Mutational analysis of a nanobody against a DUF6894 domain-containing protein

The surface that the binder covers on this alphaproteobacterial DUF6894 domain-containing protein comprises an acidic helix face, neighbouring strands and a proline-rich loop near the C terminus. The binder is a nanobody (VHH), numbered sequentially along its chain rather than by an antibody scheme. All structures and binding outcomes here are computed, not measured.

Target sequence: MPYYSFDLVVGEEFKNQGGIILEDIEVASDRADQLACELSQVKPELQQRGCAVRVTDRDQNEVYRTPLDPVPAWQR

Starting nanobody: QVQLVESGGGLVQAGGSLRLSCAASGFTSSIYAAYWYRQAPGKEREWVAAIRWYGGRTEYADSVKGRFTISRDNAKNTVYLQMNSLKPEDTAVYYCYVTSNGEYWGQGTQVTVSA

Each trial mutates the parent, meaning the best design so far, and is compared with it. Mutations always refer to the binder and are carried forward only where stated.

Trial 1. The A33L variant is probably a stronger binder than the parent. In CDR1, Ala33 has no persistent contact, whereas leucine reaches target Thr66 and Trp74. The added nonpolar contact appears to outweigh a lost hydrogen bond from framework Tyr37 to the backbone of target Pro70. Leu33 is carried forward.

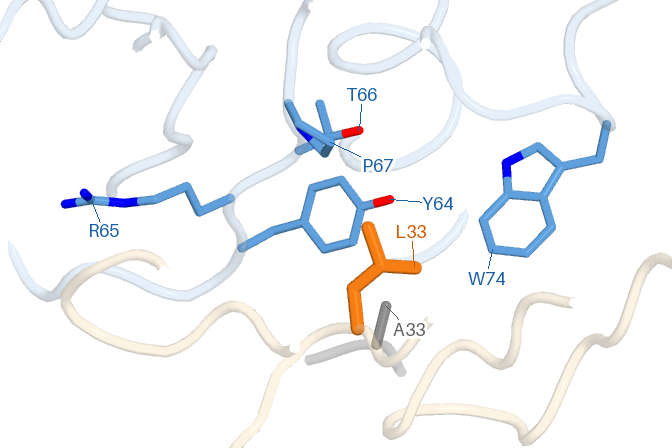
A33L near target Tyr64, Thr66 and Trp74, with the old side chain gray, the new one orange and target residues blue. Each close-up shows one of several predicted models, with close polar atoms joined by dashes; only those that persist from model to model count as bonds in the text.

Trial 2. The sequence containing T58I and T99W is predicted to bind more loosely. CDR2 position 58 loses only a marginal contact with target Trp74. In CDR3, Trp99 keeps the hydrogen bond to the backbone of target Arg65 but lies against target Thr66 and Pro67, which binder Leu33 and Tyr35 respectively release. The indole may crowd these neighbours, although neither mutation is tested alone.

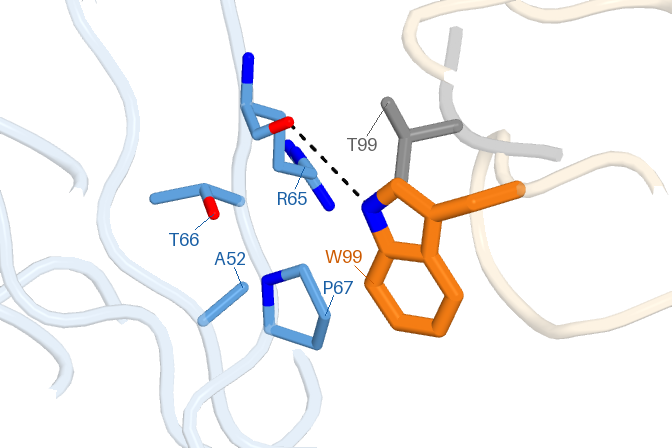
T99W with target Arg65, Thr66 and Pro67.

Trial 3. For Y97G, the predicted outcome is a loss of affinity. The ring of CDR3 Tyr97 rests on target Pro67, a favourable pairing that glycine cannot offer. Binder Tyr35 also loses contact with target Pro72, suggesting that Tyr97 helps to seat it.

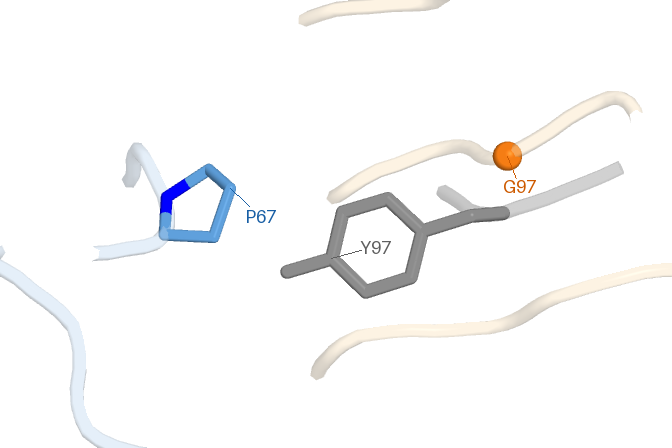
Y97G with target Pro67.

Trial 4. Against the parent, Y35S with Y97V likely loses on binding by a wide margin. CDR1 Tyr35 and Tyr97 together cover target Pro67, Pro70 and Pro72 in the parent. The variant cannot be placed reliably, so its contacts are unknown, but two small side chains would presumably leave these prolines poorly covered.

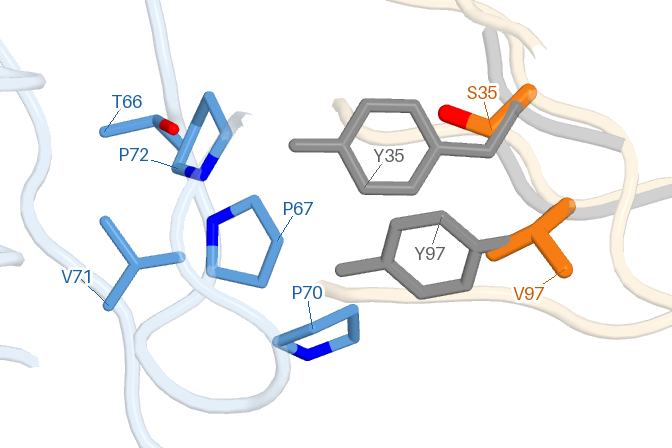
Y35S and Y97V laid onto the parent's pose, near target Pro67, Pro70 and Pro72.

Trial 5. Y54F with E103Q amounts to a predicted upgrade to binding. In CDR2, Tyr54 only grazes target Glu26, while phenylalanine meets nonpolar target Ile25. In CDR3, Gln103 gives up the glutamate's salt bridge to target Arg65 but still touches that residue, adding contact with target Ala52 and a hydrogen bond to the target Gly50 backbone. Binder Trp105 also reaches target Pro70. Both mutations are carried forward, their separate contributions unknown.

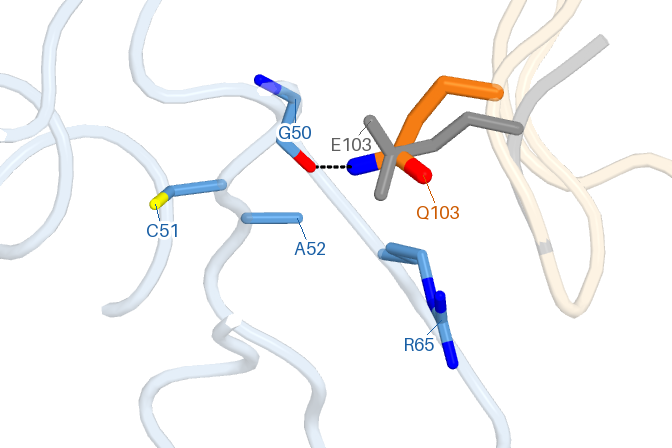
E103Q with target Gly50, Ala52 and Arg65.

Trial 6. R52K, T99V and N101Y together make no appreciable difference to predicted complex formation. In CDR2, Lys52 preserves the salt bridges to target Asp30 and Asp33, and hydrogen-bonds to target Ser29 instead of Tyr64. Val99 trades its hydrogen bond to target Arg65 for contact with target Pro67, while CDR3 Tyr101 leans on target Glu62 and Arg65 and forms a backbone hydrogen bond to the latter. Opposing effects could be cancelling.

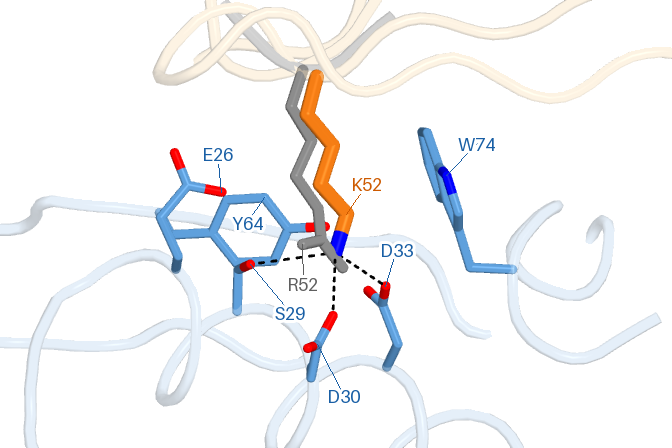
R52K with target Ser29, Asp30, Asp33 and Tyr64.

Trial 7. The variant with Y35L and Y97G is probably weaker than the parent. Leu35 reaches target Pro67 but forfeits the tyrosine's contacts with target Pro70 and Ala73, including a hydrogen bond to the Ala73 backbone. Gly97 again contributes no contact. As Y97G alone is unfavourable in trial 3, the cost of leucine itself is uncertain.

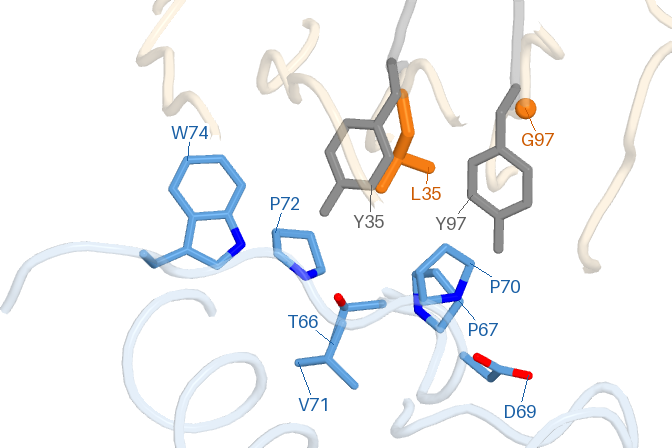
Y35L and Y97G with target Pro67, Pro70 and Pro72.

Trial 8. The sequence containing only R52K is expected to bind about as tightly as the parent. Lysine loses target Tyr64 and gains a hydrogen bond to target Ser29, while retaining the salt bridges to target Asp30 and Asp33 and contact with target Trp74. A long, positive side chain seems to matter more than the guanidinium group itself.

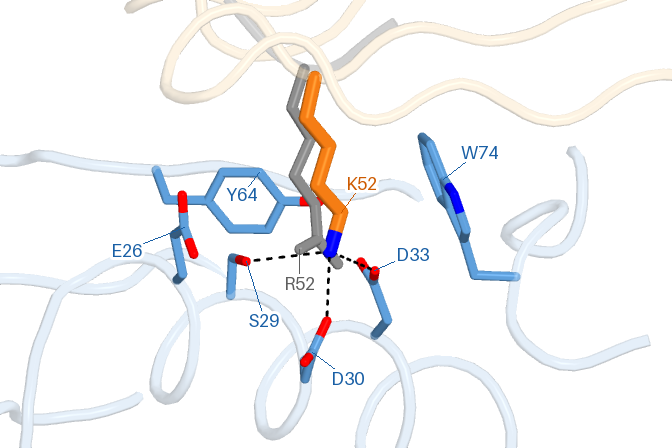
R52K with target Ser29, Asp30, Asp33 and Trp74.

Trial 9. For N101Y alone, the prediction is reduced affinity. Asn101 merely brushes target Glu62 and Arg65, and tyrosine makes fuller contact with Glu62. The contacts do not explain the loss.

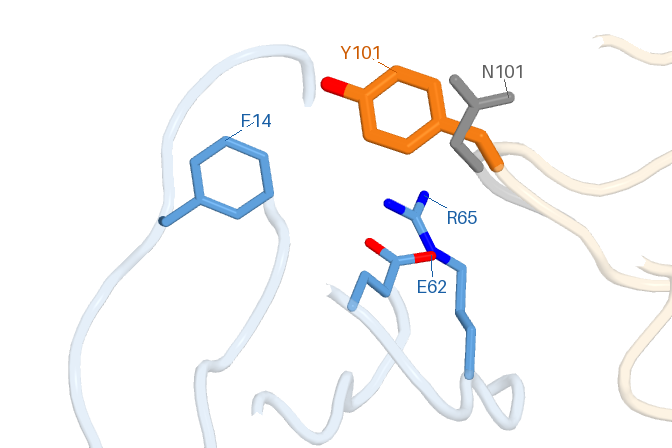
N101Y with target Phe14, Glu62 and Arg65.

Trial 10. The combination of S30P, G55N and Q103D likely loses to the parent on binding. CDR1 position 30 stays off the target, and CDR2 position 55 remains at the fringe of target Glu26. The shorter Asp103 loses the hydrogen bond to the target Gly50 backbone and the contact with target Ala52, and scarcely reaches target Arg65 despite their opposite charges. This is a plausible cause, but it is not isolated.

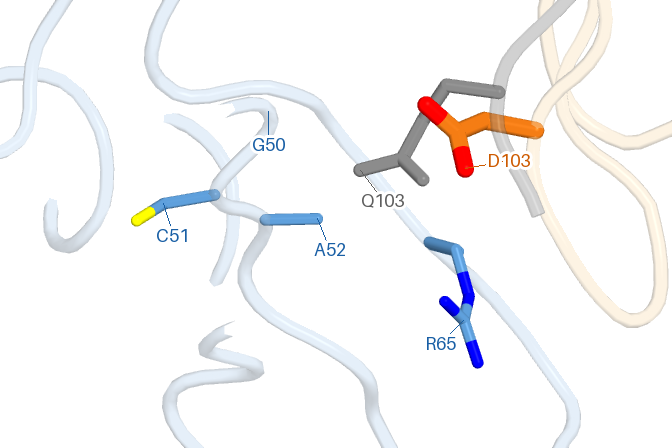
Q103D with target Gly50, Ala52 and Arg65.

Trial 11. F54R, R57K and T99V are, as a set, roughly neutral for predicted binding. Arg54 still touches target Ile25, and CDR2 Lys57 preserves the salt bridge to target Asp30 and contact with target Trp74. Val99 adds target Pro67 but loses its hydrogen bond to the target Arg65 backbone. Largely conserved contacts fit the tie, although offsetting effects remain possible.

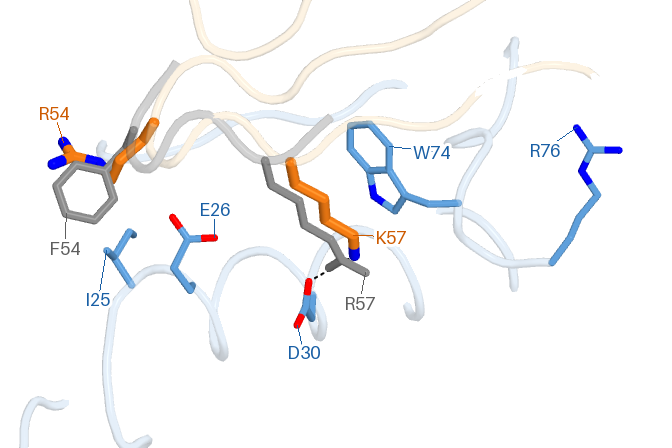
R57K and F54R with target Ile25, Asp30 and Trp74.

Trial 12. R52L with E59Y brings a large predicted loss in complex formation. Leu52 touches target Asp33 but cannot form salt bridges to it or to target Asp30. The binder shifts on the target, and CDR2 position 59 moves from target Trp74 to Pro70. Loss of the charged anchor may drive the shift, though Tyr59 could contribute.

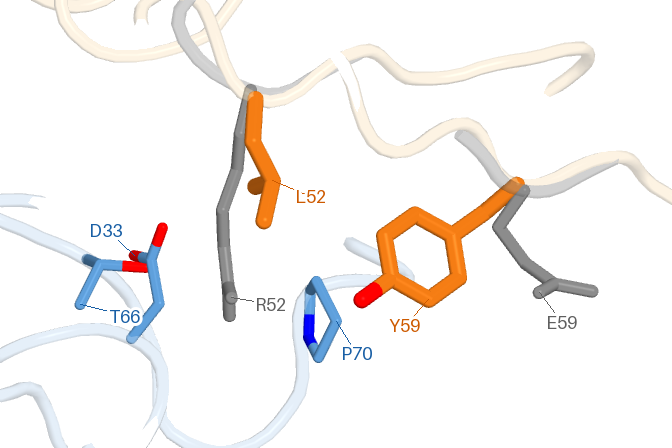
R52L and E59Y with target Asp33, Thr66 and Pro70, the parent laid onto the new pose.

Trial 13. The variant with Y32I, R52L and S100E is probably a far weaker binder. No dependable model of the complex emerges. In the parent, CDR1 Tyr32 lies along target Glu62 to Arg65, Arg52 engages the acidic helix, and CDR3 Ser100 is peripheral. Removing both the ring and the positive charge may be too much, and Glu100 could repel target Glu62.

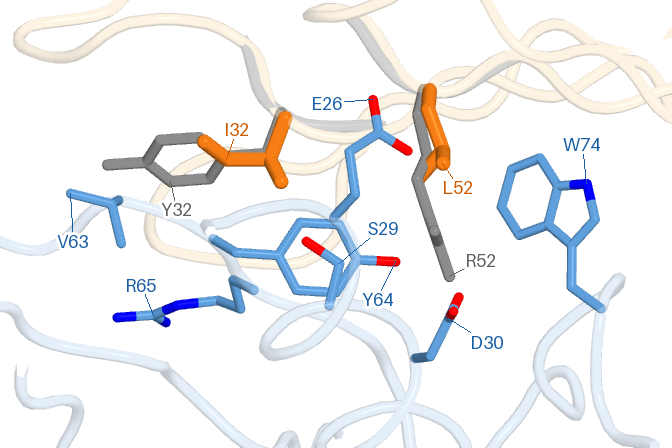
R52L and Y32I laid onto the parent's pose, near target Asp30, Tyr64 and Arg65.

Trial 14. The sequence containing Y35A is predicted to bind less tightly. Alanine reaches neither target Pro70 nor Ala73 and cannot hydrogen-bond to the Ala73 backbone. Binder Trp105 also leaves target Pro70. This single mutation shows that Tyr35 contributes in its own right, probably by holding the proline-rich loop.

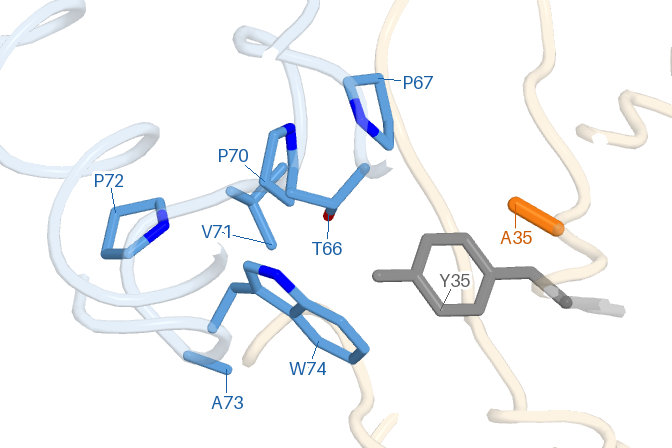
Y35A with target Pro70, Pro72 and Ala73.

Trial 15. For R57V with G102Y, the computed outcome is lower affinity. Val57 keeps contact with target Trp74 but loses the salt bridge to target Asp30, while CDR3 position 102 only skims target Arg65 before and after. The missing charge is the likelier cause, although replacing glycine could also strain the loop.

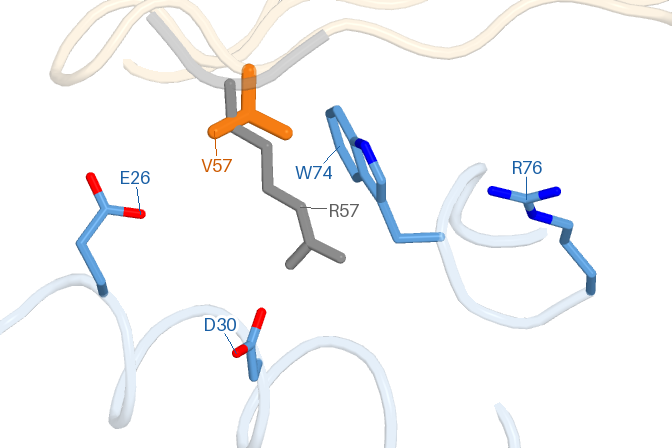
R57V with target Asp30 and Trp74.

Trial 16. Against the parent, R52Y with R57D likely loses heavily on binding. The variant has no trustworthy placement on the target. Both arginines that pair with the helix aspartates are gone, and Asp57 would be expected to repel target Asp30.

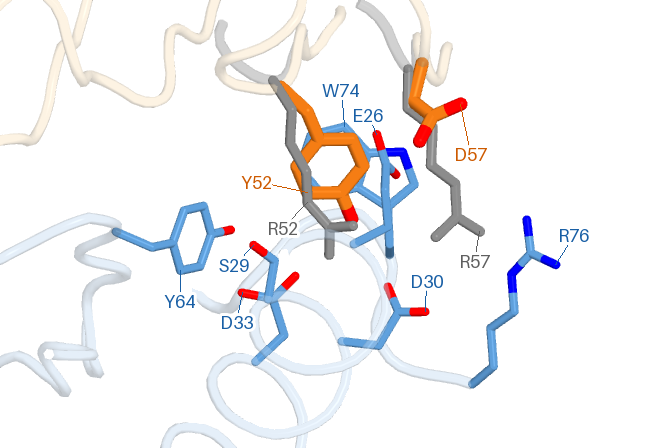
R52Y and R57D laid onto the parent's pose, near target Asp30, Asp33 and Trp74.

Trial 17. R52K with T99V is a predicted improvement in binding. Lys52 keeps the salt bridges to target Asp30 and Asp33. Val99 touches target Arg65 and Pro67, while binder Asn101 supplies a backbone hydrogen bond to Arg65 as that of Thr99 is lost. Since R52K alone is neutral, the gain points to valine, at least alongside Lys52, perhaps because its nonpolar surface suits the proline. The ties in trials 6 and 11 may reflect costs from the accompanying mutations, as trial 9 supports for N101Y. Lys52 and Val99 are carried forward.

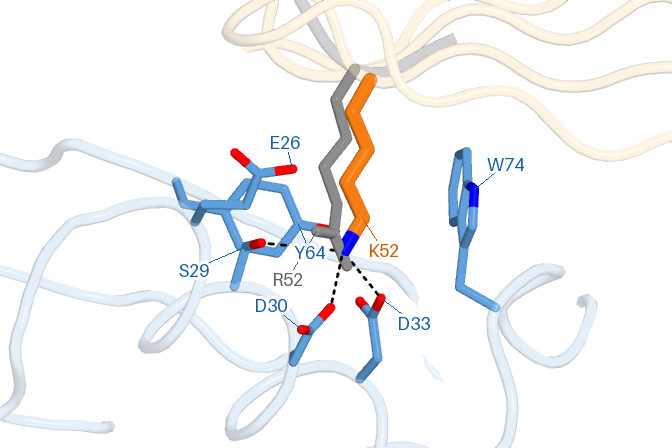
R52K with target Ser29, Asp30, Asp33 and Trp74.

Trial 18. S30P, G55N and N101H together yield a predicted gain in complex formation. Pro30 stays clear of the target, and Asn55 only grazes target Glu26. His101 keeps the backbone hydrogen bond to target Arg65, lies against it and target Glu62, and adds a hydrogen bond to Glu62, which Tyr101 never forms. Binder Tyr35 also gains a hydrogen bond to the target Ala73 backbone. Histidine is the most plausible contributor but is not tested alone. All three mutations are carried forward.

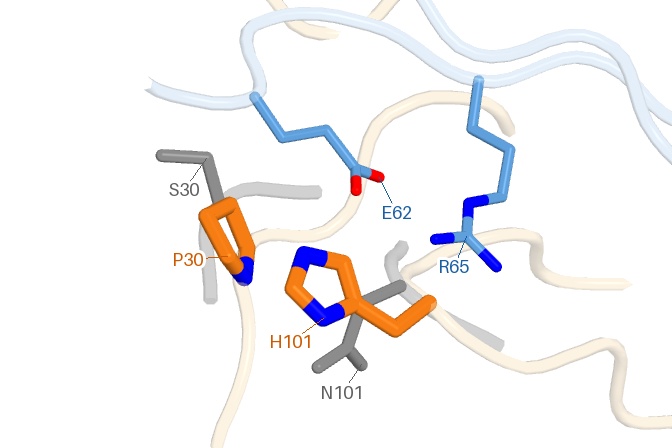
N101H and S30P with target Glu62 and Arg65.

Trial 19. The variant with Y32F and S100F is probably the weaker binder relative to the parent. Phe32 still lies along target Glu62 to Arg65 but lacks the hydroxyl to hydrogen-bond with Glu62. Position 100 remains marginal to target Arg65, and binder Gln103 loses packing against target Gly50 and Pro67. The hydroxyl may matter, though an effect of Phe100 cannot be excluded.

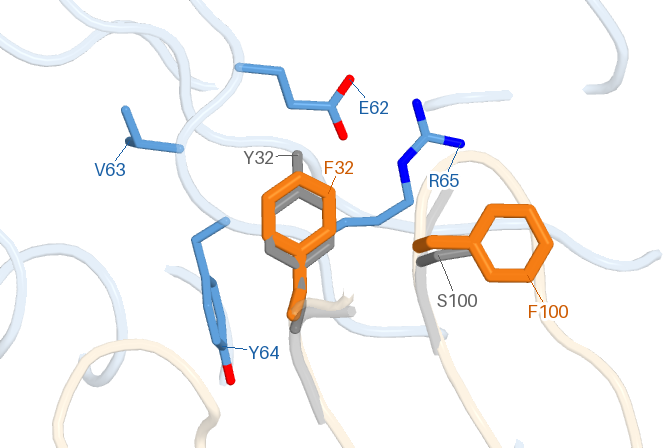
Y32F and S100F with target Glu62, Val63, Tyr64 and Arg65.

The best design overall is that of trial 18, which carries S30P, A33L, R52K, Y54F, G55N, T99V, N101H and E103Q. It is predicted to bind far better than the starting nanobody, with a confidently modelled interface.

Final nanobody: QVQLVESGGGLVQAGGSLRLSCAASGFTSPIYLAYWYRQAPGKEREWVAAIKWFNGRTEYADSVKGRFTISRDNAKNTVYLQMNSLKPEDTAVYYCYVVSHGQYWGQGTQVTVSA

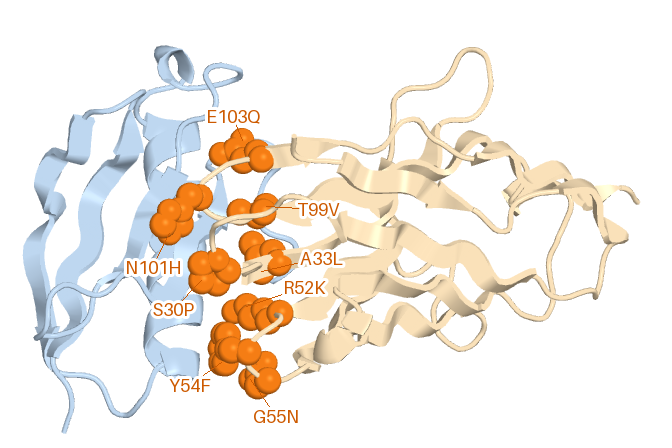
The whole final complex, with the target pale blue, the binder pale orange and side chains that differ from the start as orange spheres.

At the target's acidic helix, the predictions favour long, positive side chains at binder positions 52 and 57, facing target Asp30 and Asp33. Arginine and lysine both serve at 52. On the target's proline-rich stretch, they favour tyrosines at binder positions 35 and 97 and valine at 99, with leucine at 33 reaching target Thr66 and Trp74.

Along the target strand and its adjoining loops, they favour binder residues that combine packing with hydrogen bonding: Tyr32 and His101 at target Glu62, and Gln103 at the target Gly50 backbone. These preferences, like that for binder Phe54 at target Ile25, are less certain because they rest on combined mutations.

The predictions argue against shrinking binder Tyr35 or Tyr97, placing tyrosine at 101 and, more tentatively, placing tryptophan at 99 or aspartate at 103. Above all, they disfavour losing the positive charge opposite the helix, since every variant without it at position 52 is modelled as a far weaker binder.